Mutating a minibinder against an HTH LytTR-type domain

The target is an HTH LytTR-type domain-containing protein from Bacteroidota.

Target sequence: MNNNCPSHLSIGRKYFYFSQDIMYFEGSINYTFVHLQTGRKDIMAQTIGRVATKTDEGFVRISRKHLVNRQYIRVVHRDYVELLDKSILPIARRRRGNL

Starting minibinder: QHMSPKQKMHMYFRIFLQVLKEFAKEKGLEEFFKGKDEKIAPLILELNEYFEKNPKEASRKNIRKKARKMIKKFVKEEKAKQQ

Predicted starting complex, target first:
């Protein structure tokens, strides 16, 4: 039995997203960039580690800096993923098993 | 020589935070900026959008100058709310 409801993410009190709108998160210091499927970018005052605790298995952590929506991965290579927008994101050696 | 859009965004972000840290130390405002990350994040986005629209102005010197101006304005506006 498959109930397909839109997935959503609530991150802190201010950040609400539908998961399908997010291609990936990119962490830097205290902040996380949100790379949206429209090409728009948001920035959250949350660490990527905290953001990761709010996501489910639809997102995969491929490195310290990148938490990627599996729906937007076009090809998984040995050392990187290629996204539907042709972005190339490196895979950390210790995180290859997550894919 | 030429940077991708992602590399440029990271450069603007790093420069903004460097300028913020320097400004806070210079003005004795380290405690003022604690707890304001959610208000600061939109400023970083604004800086990035400005130089994406104005790439010919995107020298390190100009990026630092713009960042400092934005930070000064933020502090002035935030202090005005306390009065």
């Amino acid at each position: 039995m498959n109930n397909n409801c839109p997935s959503h993410l609530s991150i802190g009190r201010k950040y609400f997203y539908f998961s399908q709108d997010i291609m990936y998160f990119e962490g830097s210091i205290n902040y996380t960039f949100v790379h949206l499927q429209t090409g728009r970018k948001d920035i959250m005052a949350q660490t990527i580690g905290r953001v990761a605790t709010k996501t489910d298995e639809g997102f995969v952590r491929i490195s310290r800096k990148h938490l990627v929506n599996r729906q937007y991965i076009r090809v998984v290579h040995r050392d990187y993923v290629e996204l539907l927008d042709k972005s190339i994101l490196p895979i950390a050696r210790r995180r290859r098993g997550n894919l | 020589q030429h940077m991708s859009p992602k590399q440029k965004m990271h450069m603007y972000f790093r420069i903004f935070l460097q300028v913020l840290k320097e400004f806070a130390k210079e003005k004795g405002l380290e405690e003022f900026f604690k707890g304001k990350d959610e208000k600061i994040a939109p400023l970083i986005l604004e800086l990035n959008e400005y130089f994406e629209k104005n790439p010919k102005e995107a020298s390190r010197k100009n990026i630092r100058k713009k960042a400092r101006k934005m930070i000064k304005k933020f502090v002035k506006e935030e202090k005005a709310k306390q009065q």

All structures and binding outcomes here are computed predictions, and none has been tested by experiment.

1. What happens with aspartate in place of Glu38 and asparagine in place of Leu45, both in the binder's third helix? Prediction: The pair is deleterious, and the starting sequence remains the working design. Glu38 forms a salt bridge with target Lys14 and rests against target Ala45, while Leu45 only grazes the target's Lys41, Asp42 and Ile43. The mutant cannot be placed reliably on the target. Aspartate keeps the charge but has less reach, and asparagine gives up hydrophobic surface, so either could be responsible.

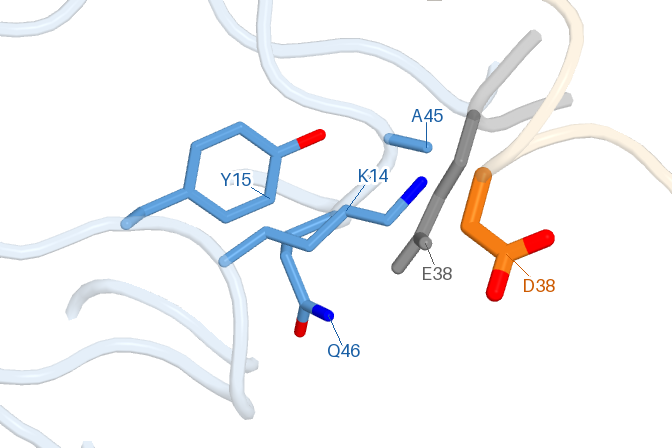
Aspartate in place of Glu38 near target Lys14 and Ala45, with the old side chain gray, the new one orange and target residues blue. Each close-up shows one of several predicted models, with close polar atoms joined by dashes; the discussion ignores those that don't recur across predictions.

2. How does the binder fare with histidine in place of Ala41, in the third helix? Prediction: Binding is expected to weaken, so the alanine stays. Its methyl group lies against the ring of target Tyr31, whereas the histidine design has no dependable bound structure. An imidazole ring may need more room than this close approach leaves.

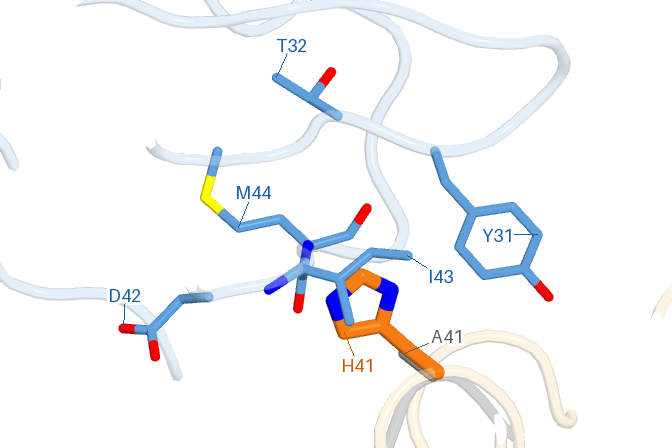
Histidine in place of Ala41, overlaid on the earlier pose near target Tyr31 and Ile43.

3. What about isoleucine in place of Ala41? Prediction: This mutation is also deleterious and is dropped. Isoleucine is nonpolar like the alanine that meets target Tyr31, yet the binder's position becomes uncertain. Since both a polar and a nonpolar replacement do worse, size is a likelier obstacle than polarity.

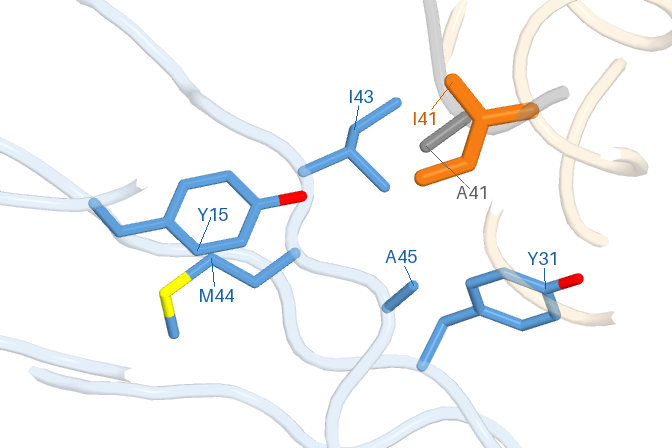
Isoleucine in place of Ala41, with target Tyr31, Ile43 and Ala45.

4. What follows from phenylalanine in place of Met9, in the first helix, and tryptophan in place of Ile40, in the third? Prediction: Together they weaken binding, and neither is kept. Met9 nestles against the target's Phe33 and Lys41, and Ile40 just brushes target Tyr31. No trustworthy complex emerges for the mutant. Rigid rings may fit poorly where flexible methionine and smaller isoleucine sit, though the two effects cannot be separated.

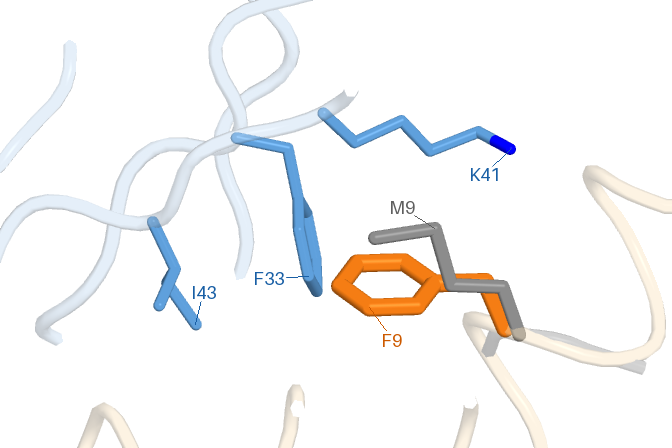
Phenylalanine in place of Met9, overlaid on the earlier pose near target Phe33 and Lys41.

5. What is the effect of valine in place of Phe13, in the first helix, with threonine in place of Ala41? Prediction: The design is expected to bind more weakly and is set aside. Phe13 spans the target's Ser28, Ile29, Tyr31, Phe33 and Ile43, and the mutant has no settled binding mode. Valine could leave much of that patch uncovered, while threonine could crowd target Tyr31 where alanine fits.

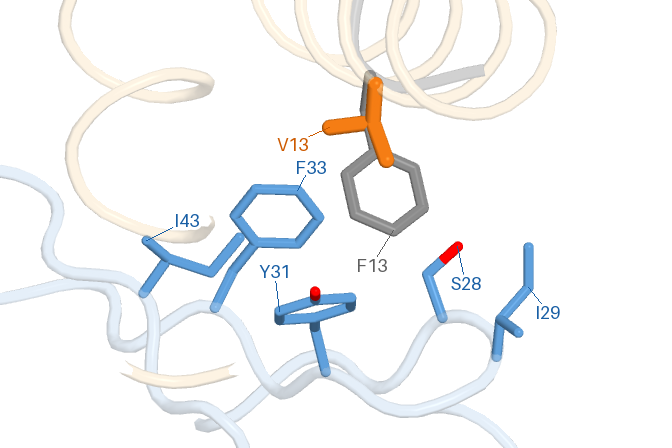
Valine in place of Phe13, overlaid on the earlier pose near target Ile29, Tyr31 and Phe33.

6. How does phenylalanine in place of Leu17, in the first helix, combine with valine in place of Ala41? Prediction: The combination is deleterious, leaving the working design unchanged. Both original residues touch target Tyr31, one from each helix, and with both enlarged the binder cannot be positioned with confidence. Crowding around the tyrosine is plausible, but the valine alone might account for it.

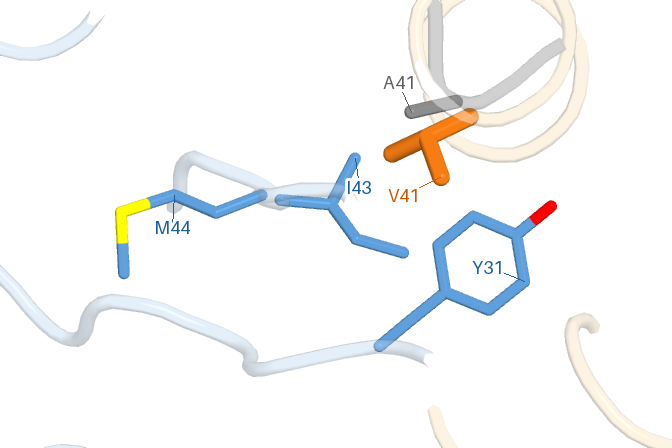
Valine in place of Ala41, overlaid on the earlier pose near target Tyr31 and Ile43.

7. What do isoleucine in place of Leu45 and lysine in place of Glu52 do in the third helix? Prediction: They weaken binding and are discarded. Leu45 skims the target's strand from Lys41 to Ile43, Glu52 has no lasting partner, and the mutant's placement is unreliable. Such slight contacts do not explain the result, although a new positive charge near target Lys41 could be unfavorable.

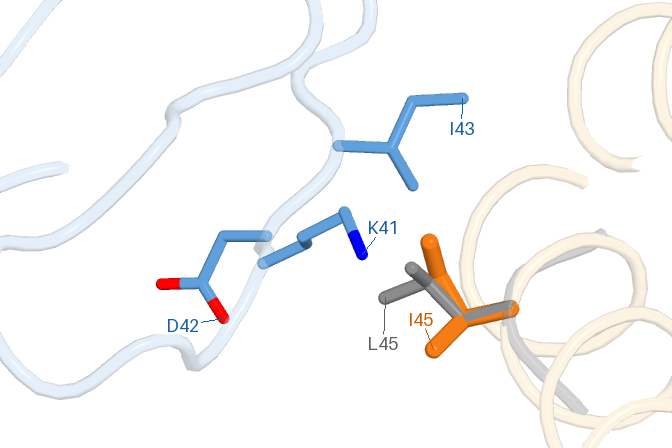
Isoleucine in place of Leu45, overlaid on the earlier pose near target Lys41, Asp42 and Ile43.

8. What comes of alanine in place of His10, in the first helix? Prediction: The mutation is deleterious, and the histidine is retained. His10 hydrogen-bonds to target Glu26 and lies against both that residue and target Phe33. A methyl group cannot supply the hydrogen bond or cover the same surface, which probably explains why the alanine design lacks a well-defined complex.

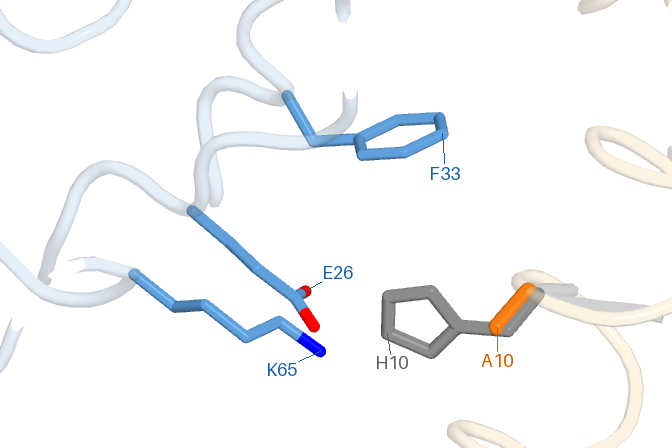
Alanine in place of His10, overlaid on the earlier pose near target Glu26 and Phe33.

9. How does the design respond to tyrosine in place of Glu38? Prediction: Weaker binding is expected, so glutamate remains. Tyrosine removes the charge that pairs with target Lys14 and brings a bulky ring to the spot beside target Ala45. The resulting complex is too uncertain to show whether lost charge or added bulk matters more.

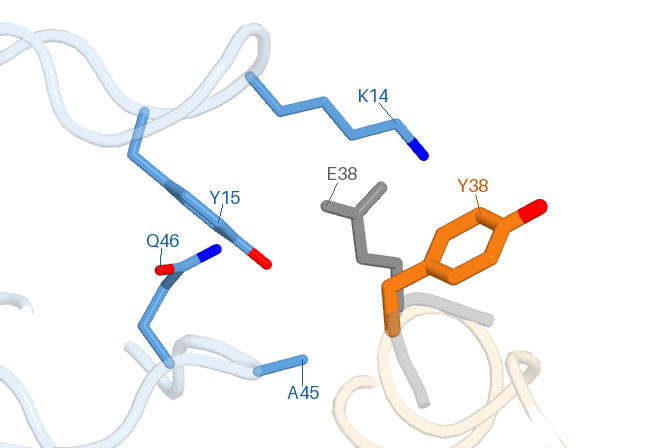
Tyrosine in place of Glu38, overlaid on the earlier pose near target Lys14, Tyr15 and Ala45.

10. What happens with isoleucine in place of Asn48, in the third helix? Prediction: Binding is expected to strengthen greatly, and this becomes the working design. Asn48 makes no consistent contact with the target, but Ile48 settles against target Phe33. A nonpolar side chain suits that aromatic surface better than an amide does, and it probably extends the hydrophobic center of the interface. The gain comes even though the binder's Leu17 loses touch with target Tyr31.

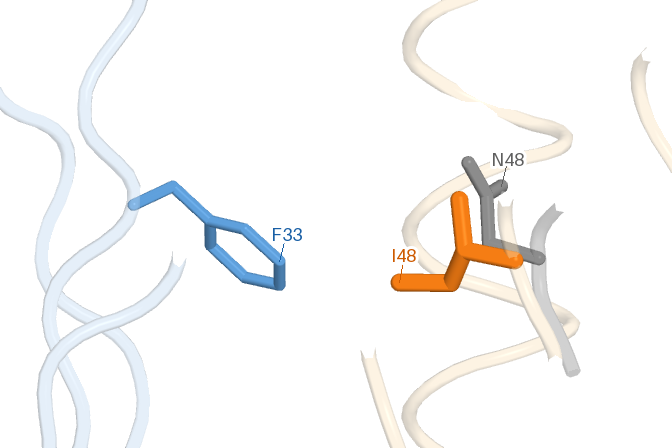
Isoleucine in place of Asn48, with target Phe33.

11. What is the effect of leucine in place of Asp37, in the third helix? Prediction: The mutation is strongly deleterious and is not carried forward. Asp37 hydrogen-bonds to target Tyr31 and also rests against it, while the leucine design has no reliable bound arrangement. Leucine is similar in shape but cannot accept a hydrogen bond, which suggests that this part of the tyrosine needs a polar partner.

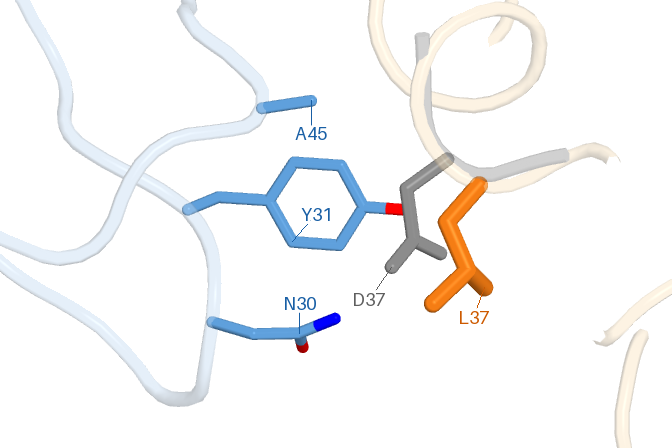
Leucine in place of Asp37, overlaid on the earlier pose near target Asn30 and Tyr31.

12. How does the first helix fare with serine in place of Lys6 and leucine in place of Phe13? Prediction: The pair is beneficial, and both mutations join Ile48 in the working design. Ser6 hydrogen-bonds to target Glu26, replacing the lysine's salt bridge to that residue and its hydrogen bond to target His66. Leu13 keeps the contacts with the target's Ser28, Ile29, Tyr31 and Phe33 but no longer reaches Ile43. The binder's Met9 now touches target Glu26, and His10 trades its contact with target Phe33 for a hydrogen bond and close contact with target Ser28. Asp37 keeps only its hydrogen bond to target Tyr31. Smaller side chains may let the helix sit more snugly, but neither mutation can be credited alone.

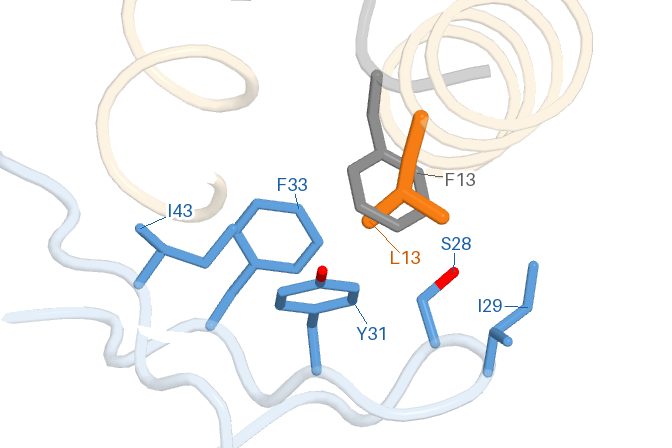
Leucine in place of Phe13, with target Ser28, Ile29, Tyr31, Phe33 and Ile43.

13. What follows from isoleucine in place of Leu13 and tryptophan in place of Ala41? Prediction: Binding is expected to weaken sharply, so neither is adopted. The binder moves to a different pose, in which Ile13 has no steady contact with the patch that leucine covers. Ala41 lies against the target's Tyr31 and Ile43, whereas Trp41 meets its His8, Leu9 and Ile43 and hydrogen-bonds to the backbone of target Lys41. The indole may be too large for the original arrangement, though isoleucine could contribute. New contacts do not necessarily make a better interface.

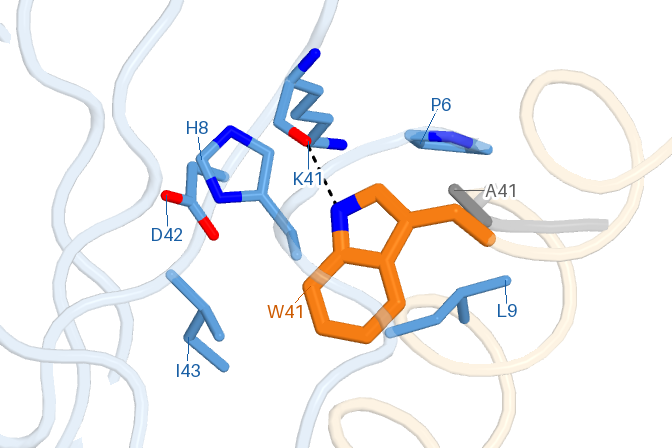
Tryptophan in place of Ala41, with the old binder overlaid on the new pose near target His8, Leu9, Lys41 and Ile43.

14. What about histidine in place of Leu13? Prediction: The mutation is deleterious, and leucine stays. His13 touches the same target residues, Ser28, Ile29, Tyr31 and Phe33, and even adds a hydrogen bond to Ser28. Burying a polar ring in this largely hydrophobic patch probably costs more than the bond returns.

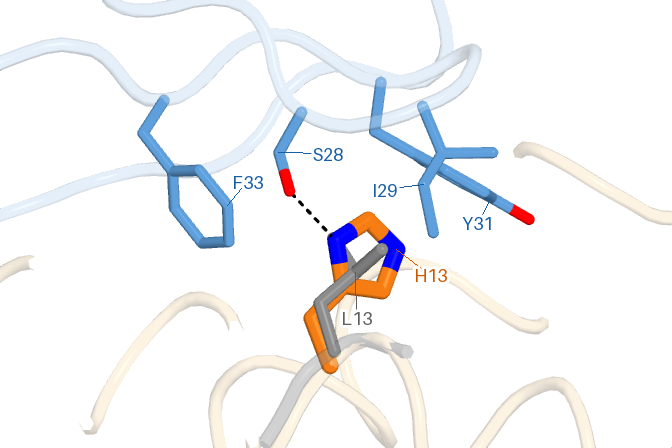
Histidine in place of Leu13, with target Ser28, Ile29, Tyr31 and Phe33.

15. What do leucine in place of Met3, in the binder's opening loop, and arginine in place of Ser6 do? Prediction: The pair is neutral, and the working design is kept as it is. Neither side chain at position 3 engages the target steadily. Arg6 turns the serine's hydrogen bond with target Glu26 into a salt bridge, but the binder's Met9 loses contact with that glutamate, and Leu45 with the target's Lys41 and Asp42. These changes may cancel, and position 6 appears to accept either a short or a long hydrogen-bond donor.

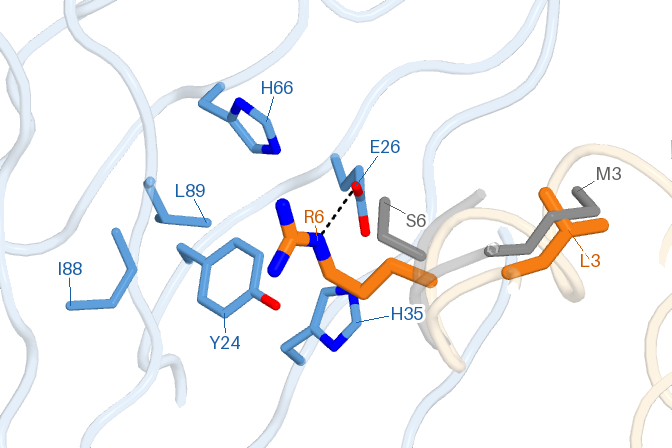
Arginine in place of Ser6 and leucine in place of Met3, with target Tyr24, Glu26, His35 and His66.

16. How does the binder fare with isoleucine in place of Met9? Prediction: Binding is expected to weaken, and methionine is retained. Met9 lies across the target's Glu26, Phe33 and Lys41, while Ile9 keeps only the latter two contacts. The shorter, branched side chain seems unable to follow this surface as well as flexible methionine does.

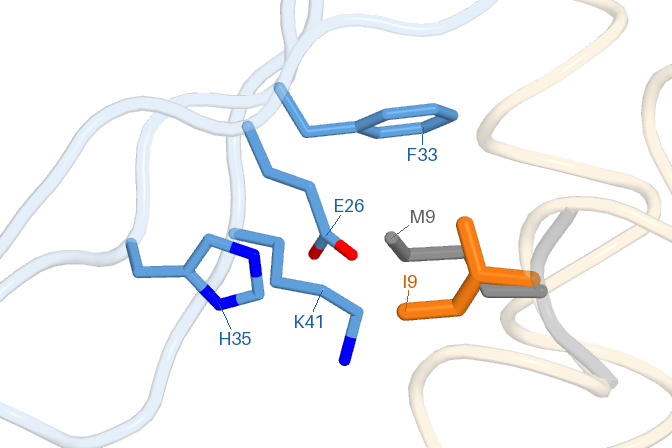
Isoleucine in place of Met9, with target Glu26, Phe33 and Lys41.

17. What comes of tyrosine in place of Leu13 and asparagine in place of Glu38? Prediction: The design is expected to bind much more weakly and is dropped. In the working design, Leu13 covers the patch around target Tyr31 and Phe33, and Glu38 hydrogen-bonds to target Tyr15 while touching both it and target Ala45. The mutant has no convincing placement. Tyrosine may push a hydroxyl into nonpolar surroundings, and the shorter, uncharged asparagine may miss Tyr15, but their shares of the loss are unknown.

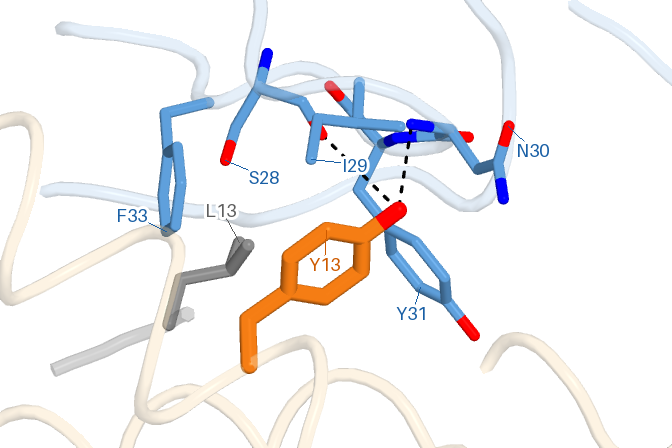
Tyrosine in place of Leu13, with target Ser28, Ile29, Tyr31 and Phe33.

18. What happens with leucine in place of Asp37 and lysine in place of Glu38? Prediction: The pair is strongly deleterious, and both acids stay. Asp37 and Glu38 hydrogen-bond to the target's Tyr31 and Tyr15, respectively, and without them the bound structure is uncertain. Lysine might be repelled by target Lys14. However, Leu37 alone causes a large predicted loss in design 11, so the lysine's own effect is unclear.

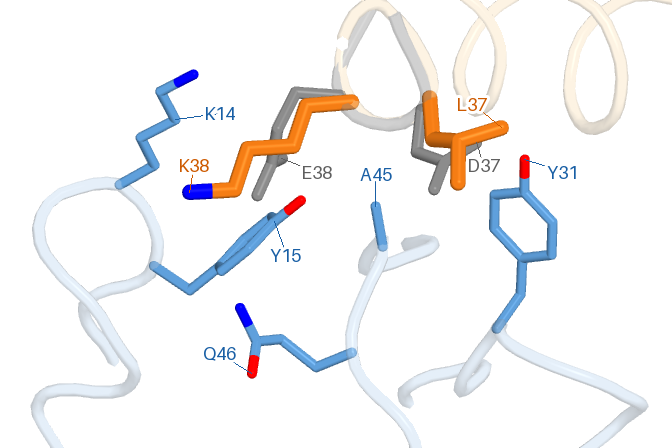
Leucine in place of Asp37 and lysine in place of Glu38, overlaid on the earlier pose near target Lys14, Tyr15 and Tyr31.

19. What is the effect of isoleucine in place of both Met9 and Leu17? Prediction: The two mutations weaken binding and are not kept. Ile9 again touches the target's Phe33 and Lys41 but misses Glu26. Leu17 reaches the target's Ile29 and Tyr31 in the working design, whereas Ile17 reaches only Ile29, although the binder's Asp37 now rests against Tyr31 again. Ile9 is deleterious by itself in design 16, so Ile17 need not be to blame.

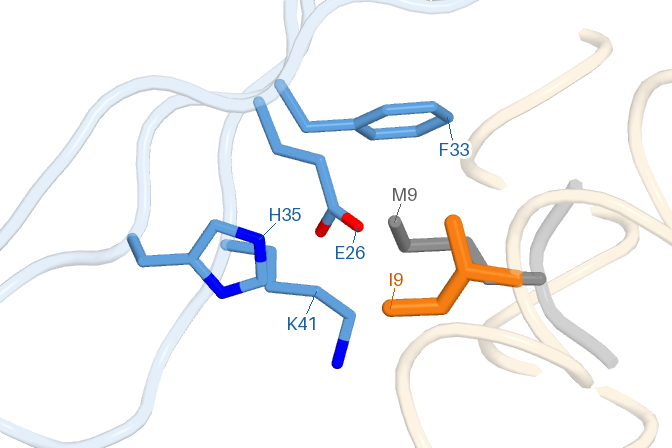
Isoleucine in place of Met9, with target Glu26, Phe33, His35 and Lys41.

The best design overall is design 12, with serine in place of Lys6, leucine in place of Phe13 and isoleucine in place of Asn48. It is predicted to bind far more strongly than the starting minibinder, and its interface is modelled with confidence.

Final sequence: QHMSPSQKMHMYLRIFLQVLKEFAKEKGLEEFFKGKDEKIAPLILELIEYFEKNPKEASRKNIRKKARKMIKKFVKEEKAKQQ

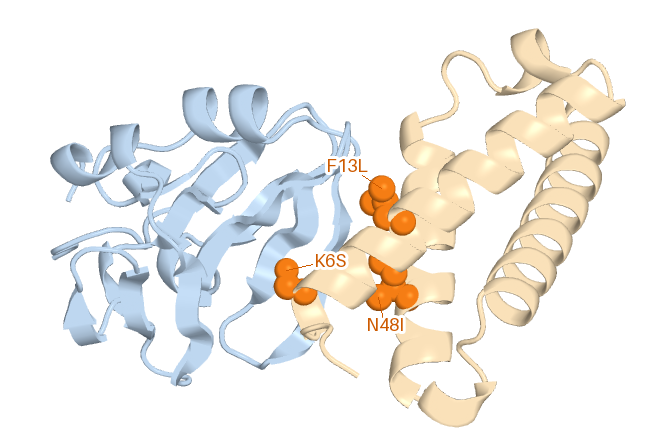
The final complex, with the target pale blue, the binder pale orange and the side chains that differ from the start shown as orange spheres.

On this target, the predictions favor nonpolar cover for Ile29, Tyr31, Phe33 and Ile43, supplied by the binder's first and third helices. The clearest gain comes from isoleucine at binder position 48, against target Phe33. Position 13 does best with leucine among the designs tried, position 9 with flexible methionine, and position 41 with alanine, small enough to sit close to target Tyr31. The binder's Leu17, Ile44 and Leu45 complete this surface, though none is tested alone.

Around that center, the predictions favor polar partners: His10 for the target's Glu26 and Ser28, a donor such as serine or arginine at position 6 for target Glu26, Asp37 for target Tyr31, and Glu38 for target Tyr15 or Lys14. The binder's Glu52 also forms a salt bridge with target Lys41 in the final model. The predictions argue against enlarging position 41, placing a polar ring at 13 or isoleucine at 9, and removing the hydrogen-bonding side chains at 10, 37 and 38.